Researcher: An arginine on a strand of the target, L-lysine 6-transaminase from Actinomycetes, has two tryptophans of a 92-residue minibinder resting against it.

The target sequence is MARFVETFARVLGDPALPHLFFVDGGALAVENALKVAFDWKSRWNEAHGLDPALGTRVLHLQKAFHGRSGYTMSLTNTDPNKVARFPKFDWPRIPSPSTNGNADVDAAEAEALAAARAAFERYPHDIACFIAEPIQGEGGDNHFRPRFLQAMQELCREFDALFVMDEVQTGVGMTGTAWAYQQLGVQPDVVAFGKKAQVCGVMAGGRVDEVRGNVFEVSSRINSTWGGNLTDMVRARRILEVIEADKLVDRAAFVGAHLVQSLQALAERHEAVTEVRGRGLMCAFTLPSAALRDEIVMRLREDEQVLVLGCGVSALRVRPALTVSLEEIDRGIEALDRVLSKLT

The starting binder is GKFSWPKLLDQFPDGYLLWFNSTRQKDGNRRFYAWLLVPDPDSDDPDDREILHFDIEEKKIGDKREVISLIVTRLETGGEYELDIDDITEDN

Backbone model:
């Protein structure tokens, strides 16, 4: 544990987020990030002469995916089939003002910010946090202008709520920095992470430390569900050491630039390819319909032995591993070009 | 002229793209957001870099396209970076 924590802090750490908590799953990472916020808000309210039973709600975005566990089921809203007929909390949900999929981004951002302020005003002292993915993955690889997330962080400060980033899909160097938020001009109070490091967890700091008795102040209160598996710790530590030694985070930025340039070149050759978007190795584009997208995915798999997934309504995600080669990218692009030529 | 991705990159031969987003707008117009990591021209350290943020608006006029706005910002400072629209555009 101590060696793993030291390696994690060196390779991926943020000095503003010194509190670490490890769990056995991405959805559990988000659930524990929310528990940090719930405990903080209850104690913050009590310390300020307000009702400690308040702080029970989570502000979140349309098109979000945060997992399918107890709390996260109430946040996830990418596909009705994933959450239908299960009991859920009625938490405030605001429009997602992504640059892709909104014809008037300025108006979309203003609407989302107004809805957020209205939610804080409707539920005084009862919203513990705002949570967002820096890029909404399953919801469509939806990107935001940094100014929107910065404005949301300011609202959280104004209304005494934590600002939480769900980096389960965007973390661990995928976007060309250790964490996507580092590019976006925000400083989260809590970050959920997972998958890429073979370990999931929470980083916390910032405003969490404003409250005495928070979940991190007493060492015996940190109870990692992951901490009993020495083999997984050794494996995860080795992955982090490879990331550091081979400079895979910087490499993701470089290789990702090649990827998104190649996708834009496809868009110049194929009118069906629109809204090319990318940050490091997290790239996507939009197709005219879900049916065409699904057929392209199928043809890539069956005719070209290339596995890709859709996201959102009609987007295709291109999200290779940190270790992908330029040659592998070029082969994937050539395969995509052939399939597009047949079907469009 | 219309926005030219290759011409933008030619302006910064030692740079590379951190973020790109091409979006559809009303009436067939397009807006592009890009971050380009470039060498800092004012630094003696060859490892010193800065991010330039591009916000580019392109209007569709009939079957042709014209870039109508180019805003380039030094991301860390918020300062304006001057770049001629003609340097990032090509003929339709």
């Amino acid at each position: 544990m101590a060696r793993f924590v030291e390696t994690f802090a060196r390779v991926l750490g943020d000095p503003a987020l010194p509190h670490l908590f490890f769990v056995d799953g991405g959805a559990l990472a988000v659930e524990n990030a929310l528990k940090v916020a719930f405990d903080w808000k209850s104690r913050w309210n009590e310390a300020h002469g307000l009702d400690p039973a308040l702080g029970t709600r989570v502000l979140h975005l349309q098109k979000a995916f945060h997992g399918r566990s107890g709390y996260t089921m109430s946040l996830t809203n990418t596909d009705p089939n994933k959450v239908a007929r299960f009991p859920k909390f009625d938490w405030p949900r605001i429009p997602s003002p992504s640059t892709n999929g909104n014809a008037d981004v300025d108006a979309a951002e203003a609407e989302a910010l107004a809805a957020a302020r209205a939610a804080f005003e409707r539920y005084p002292h009862d919203i513990a946090c705002f949570i967002a993915e820096p890029i909404q993955g399953e919801g469509g690889d939806n990107h935001f202008r940094p100014r929107f997330l910065q404005a949301m962080q300011e609202l959280c400060r104004e209304f005494d709520a934590l600002f939480v980033m769900d980096e389960v899909q965007t973390g661990v160097g995928m976007t060309g920095t250790a964490w996507a938020y580092q590019q976006l001009g925000v400083q989260p109070d809590v970050v959920a992470f997972g998958k890429k490091a073979q370990v999931c967890g929470v980083m916390a700091g910032g405003r969490v430390d404003e409250v005495r008795g928070n979940v991190f102040e007493v060492s015996s209160r940190i109870n990692s569900t992951w901490g009993g598996n020495l083999t997984d710790m050794v494996r995860a530590r080795r992955i982090l050491e490879v990331i550091e030694a081979d400079k895979l985070v910087d490499r993701a930025a470089f290789v990702g630039a090649h990827l998104v340039q190649s996708l834009q070149a496809l868009a110049e050759r194929h009118e069906a390819v629109t809204e090319v978007r990318g940050r490091g190795l997290m790239c996507a584009f939009t197709l005219p319909s879900a049916a065409l997208r699904d057929e392209i995915v199928m043809r890539l798999r069956e005719d070209e032995q290339v596995l890709v997934l859709g996201c959102g309504v009609s987007a295709l995600r291109v999200r290779p591993a940190l270790t992908v080669s330029l040659e592998e990218i070029d082969r994937g692009i050539e395969a995509l070009d052939r399939v597009l030529s047949k079907l469009t | 002229g219309k926005f030219s991705w290759p011409k933008l990159l030619d302006q910064f031969p030692d740079g590379y793209l951190l973020w790109f987003n091409s979006t559809r707008q009303k009436d067939g117009n397009r807006r592009f957001y890009a971050w380009l990591l470039v060498p800092d021209p004012d630094s003696d350290d060859p490892d010193d870099r800065e991010i330039l943020h591009f916000d580019i608006e392109e209007k569709k006029i009939g079957d042709k396209r014209e870039v109508i706005s180019l805003i380039v910002t030094r991301l860390e400072t918020g300062g304006e970076y001057e770049l001629d629209i003609d340097d990032i555009t090509e003929d339709n």

How do they fit together?

Modeller: That arginine is Arg279, met by binder Trp19 and Trp35. The binder's first strand pairs with the target backbone, Phe20 with target Gly278 and Ser22 with target Val276, while its first helix leans on target Gln261. All structures and binding effects here are computed, and only experiments could confirm them.

Researcher: How would you describe the impact of K26R on binding?

Modeller: Negative, the prediction says. Binder Lys26, on the first strand, only grazes target Ala103 and Asp104. Arginine keeps the charge, yet the variant cannot be placed reliably on the target, so the contacts offer no explanation.

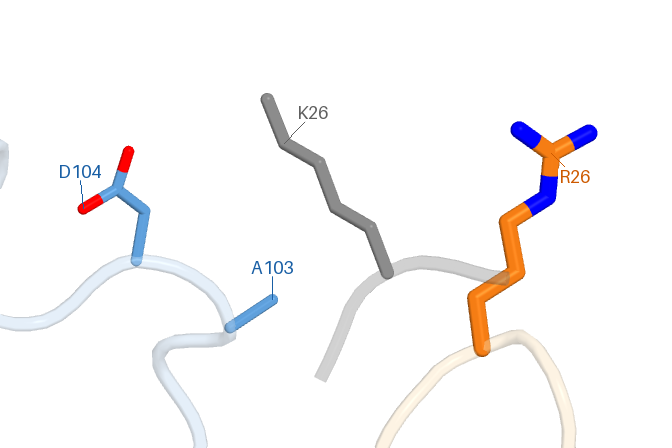
K26R beside target Ala103 and Asp104, with the old side chain gray, the new one orange and target residues blue. The close-ups each come from a single predicted structure, whose polar contacts are dashed; the text goes by what most predictions agree on, which may be fewer bonds.

Researcher: Is the L18V variant a gain or a loss for binding?

Modeller: A predicted loss. Binder Leu18, in the same strand, lightly brushes target Gln183, Ala253 and Gly278 through Gly280. With the shorter, beta-branched valine, no dependable bound arrangement emerges. Leucine's reach may matter, though such light contacts cannot establish that.

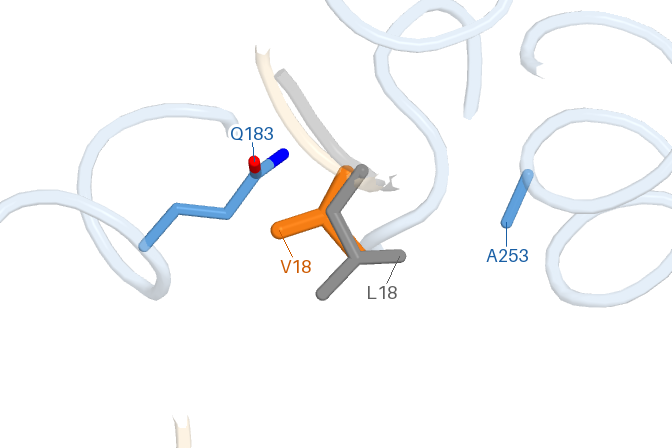
L18V with target Gln183 and Ala253.

Researcher: Does the W5L variant bind less or more avidly than the baseline?

Modeller: Far more avidly, as modelled, and it becomes the baseline. In the binder's first helix, Trp5 lies against target Gln261, whereas leucine meets both Gln261 and Gln264. Binder Lys2 and Arg30 also gain salt bridges to target Glu268, and binder Ser22 settles against target Glu275. The smaller side chain may let the binder seat better along this target helix.

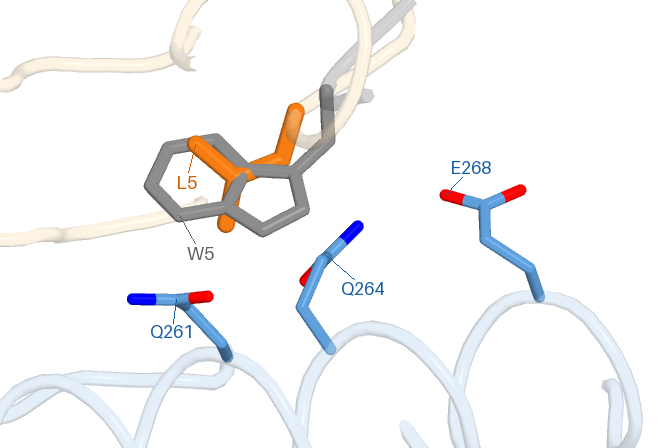
W5L with target Gln261, Gln264 and Glu268.

Researcher: Does Y33W render the binder less effective?

Modeller: No, it is predicted to be about equally effective, so tyrosine stays. Binder Tyr33, on the second strand, rests on target Thr99 and Arg145; tryptophan keeps both and reaches Val105. Binder Thr23 and Gln25 gain hydrogen bonds while Thr23 loses its packing against target Thr99, with no evident net benefit.

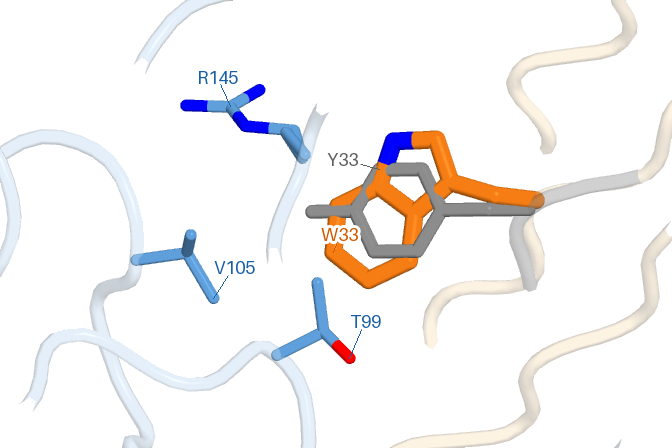
Y33W with target Thr99, Val105 and Arg145.

Researcher: Is the binder worse than the baseline after W19D?

Modeller: Yes, it is expected to bind worse. Binder Trp19, on the first strand, hydrogen-bonds to target His143 and lies against Pro146 and Arg279. Aspartate keeps the hydrogen bond and adds a salt bridge to Arg279, but gives up Pro146. Binder Asn21 gains packing, while Leu5, Leu17 and Ser22 lose some. A charge pair apparently cannot replace the broad ring.

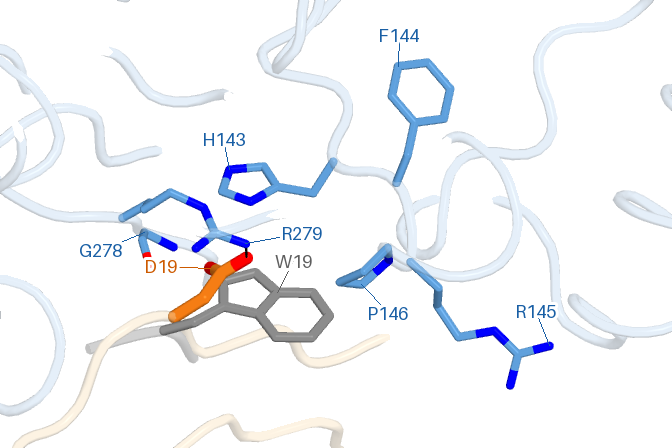
W19D with target His143, Pro146, Arg279 and their neighbours.

Researcher: What impact does Q25F have on binding?

Modeller: Negative, by the prediction. Binder Gln25, on the first strand, skims target loop residues Asn102 and Ala103. Phenylalanine sits more firmly on Ala103 and hydrogen bonds appear elsewhere, but binder Lys2 loses its salt bridge, and Ser22 and Thr23 lose packing. Accommodating the ring may shift the binder unfavorably.

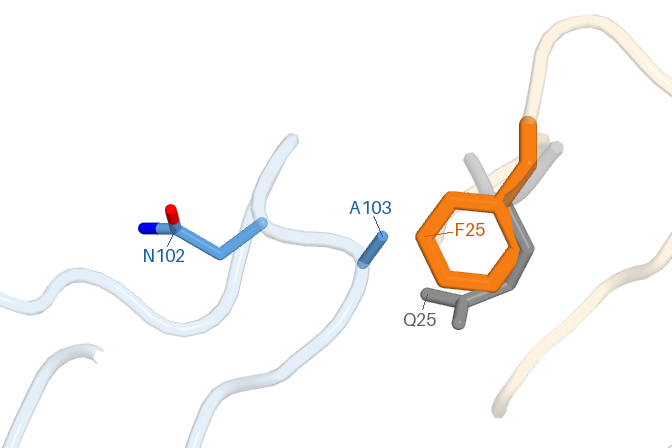
Q25F with target Asn102 and Ala103.

Researcher: Is S22T a gain or a loss?

Modeller: Seemingly a loss in computed binding. Like serine, threonine touches target Glu275 and pairs with the backbone of Val276, and binder Gln25 even gains a hydrogen bond. The contacts do not explain the result.

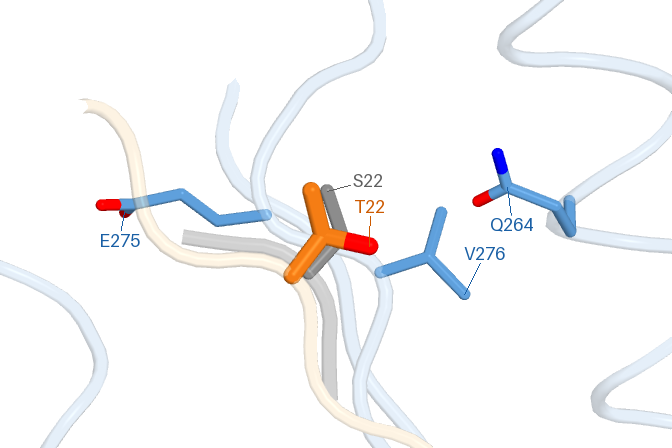
S22T with target Gln264, Glu275 and Val276.

Researcher: Does the R24V variant bind less or more avidly than the baseline?

Modeller: About equally avidly, as predicted, so arginine stays. In this baseline, binder Arg24 on the first strand lies against target Glu275 and hydrogen-bonds to it through its own backbone. Valine does both, which suggests that neither needs a long, charged side chain.

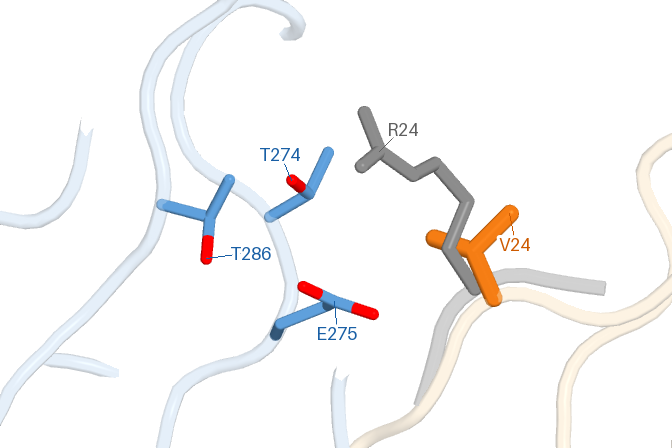
R24V with target Thr274, Glu275 and Thr286.

Researcher: Does W35Q make the binder less effective?

Modeller: No, more effective in the prediction, and it joins W5L in the baseline. Binder Trp35, on the second strand, covers target Pro146 and Gln183. Glutamine instead hydrogen-bonds to target Arg279 and the backbone of Gln183. Binder Leu18 now meets Gln183 too, and binder Trp19 spreads onto target His143 and Phe144, though binder Leu17 leaves target Val260. The smaller amide plausibly satisfies polar groups while letting its neighbours close in.

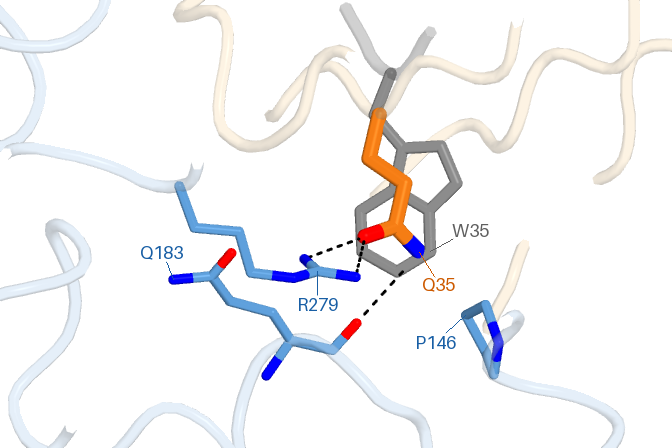
W35Q with target Pro146, Gln183 and Arg279.

Researcher: Is the binder worse than this new baseline after Y33F?

Modeller: No, it is modelled to bind about the same, and tyrosine remains. Binder Tyr33 now hydrogen-bonds to target Arg145 besides resting on it and Thr99. Phenylalanine loses that bond, keeps the packing and adds target Val105, so the hydroxyl looks dispensable.

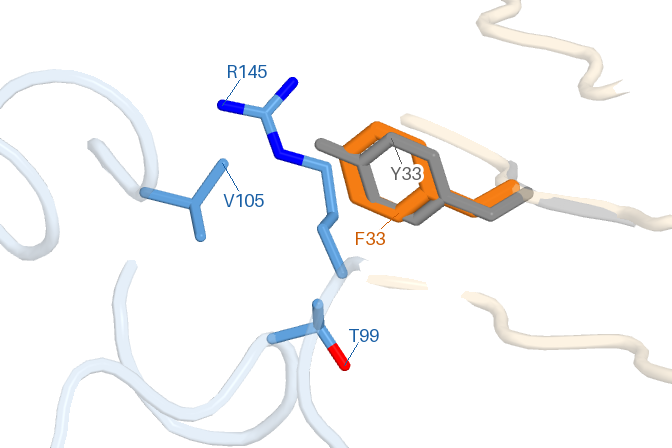
Y33F with target Thr99, Val105 and Arg145.

Researcher: How would you describe the impact of Q35D?

Modeller: Negligible for predicted binding, so glutamine stays. Aspartate trades the hydrogen bonds to target Gln183 and Arg279 for a salt bridge with Arg279, and binder His53 loses contact with target Pro146. The charge pair may roughly repay those losses.

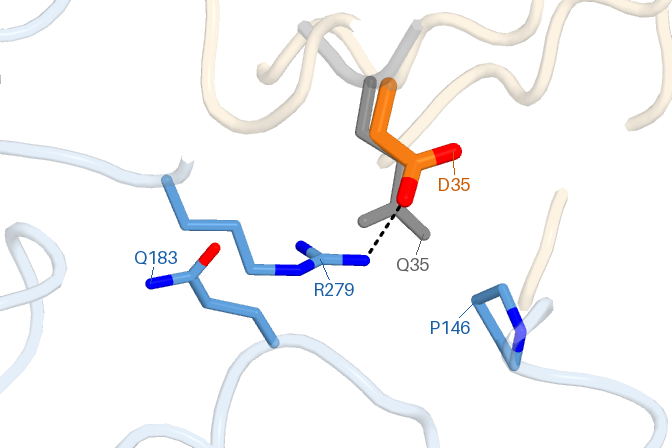
Q35D with target Pro146, Gln183 and Arg279.

Researcher: Is R24E a gain or a loss?

Modeller: A wash, as computed, leaving the baseline unchanged. Here binder Arg24 touches target Thr274 and Glu275 and forms a salt bridge with the latter. Glutamate keeps the packing without the bridge, implying that the bridge contributes little.

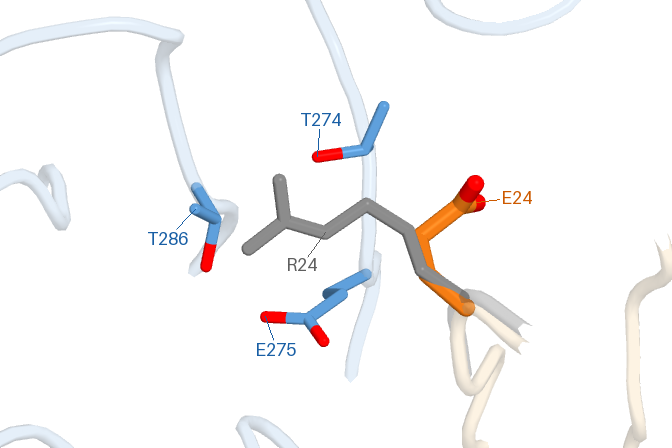
R24E with target Thr274, Glu275 and Thr286.

Researcher: Does the R24D variant bind less or more avidly?

Modeller: About equally avidly, by prediction, and it is not carried forward. Aspartate still touches target Glu275, but loses Thr274 and replaces the salt bridge with two negative charges close together. Binder Trp19 also slips off target Phe144. Solvent may soften the repulsion, but the contacts alone do not explain the tolerance.

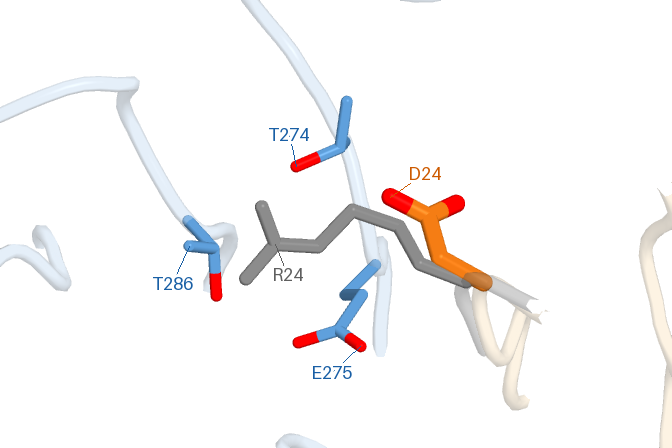
R24D with target Thr274, Glu275 and Thr286.

Researcher: Does L17Y render the binder less effective?

Modeller: No, it is expected to be about as effective, so leucine stays. Binder Leu17, on the first strand, touches target Ala257. Tyrosine adds Gly256 and Val260 on that helix and a hydrogen bond to the target's Gly278 backbone. Binder Leu5 and Tyr16 gain contacts too, while Gln25 loses its hydrogen bond. Why the additions bring no benefit is unclear.

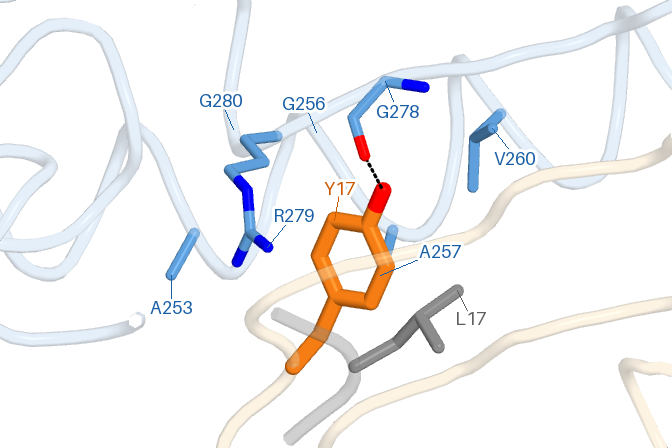
L17Y with target Gly256, Ala257, Val260, Gly278 and their neighbours.

Researcher: Is the binder worse after T23V?

Modeller: No, its predicted binding is about the same, and threonine is kept. Binder Thr23, on the first strand, hardly reaches target Thr99 and Asn100. The similarly shaped valine rests on Thr99, and binder Asn21 meets target Arg277. Threonine's hydroxyl seems unnecessary here.

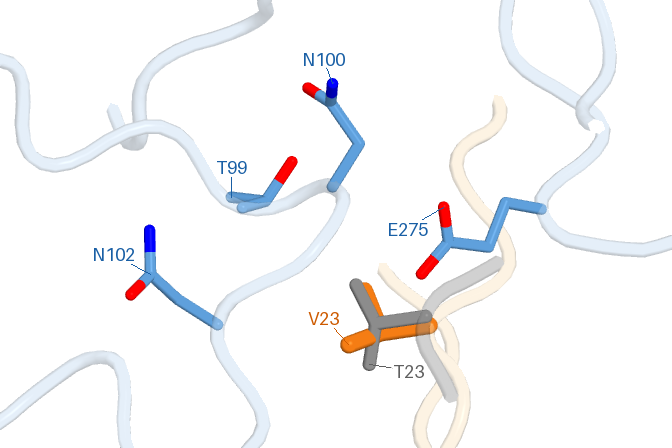
T23V with target Thr99, Asn100, Asn102 and Glu275.

Researcher: What is the impact of Y33T on binding?

Modeller: Negative, as modelled. Binder Tyr33 lies across target Thr99 and Arg145 and hydrogen-bonds to the arginine, whereas threonine holds no lasting contact with the target. Since phenylalanine and tryptophan are both tolerated, the reach and flat face of an aromatic ring are probably what count.

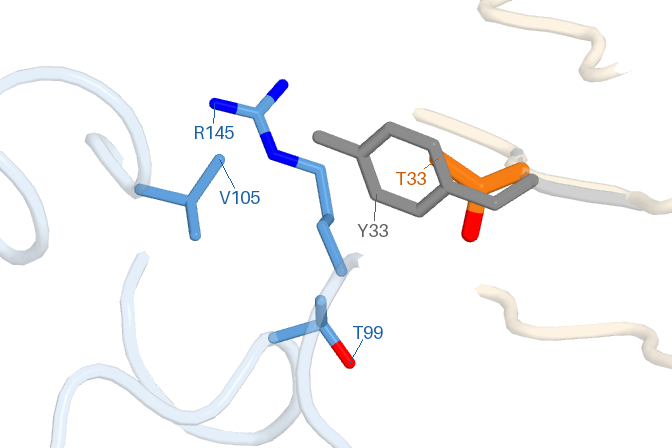
Y33T with target Thr99, Val105 and Arg145.

Researcher: Which variant is best overall?

Modeller: The one carrying the mutations W5L and W35Q. It is predicted to bind far better than the start, with a confidently modelled interface.

Its sequence is GKFSLPKLLDQFPDGYLLWFNSTRQKDGNRRFYAQLLVPDPDSDDPDDREILHFDIEEKKIGDKREVISLIVTRLETGGEYELDIDDITEDN

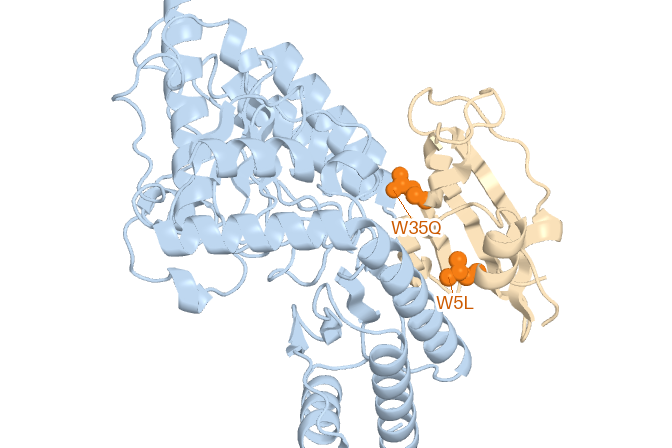
The final complex, with the target pale blue, the binder pale orange and the W5L and W35Q side chains as orange spheres.

Researcher: What does this target want from a binder?

Modeller: The predictions favor a strand that pairs with target Val276 and Gly278 through binder Ser22 and Phe20, supported by aromatic side chains: Trp19 against target His143 through Pro146 and Arg279, and a ring at binder position 33 over target Thr99 and Arg145.

Elsewhere they favor less bulk. Leucine at binder position 5 suits the target helix at Gln261, accompanied by salt bridges from binder Lys2 and Arg30 to target Glu268. Binder position 35 prefers a polar partner for target Arg279, either glutamine or aspartate. Binder positions 17, 23 and especially 24 tolerate the replacements tried.

In the binder, the predictions argue against small polar replacements for the rings at 19 and 33, tryptophan at 5 or 35, valine at 18, threonine at 22, phenylalanine at 25 and arginine at 26. An added contact or salt bridge is not, by itself, a reliable sign of better predicted binding.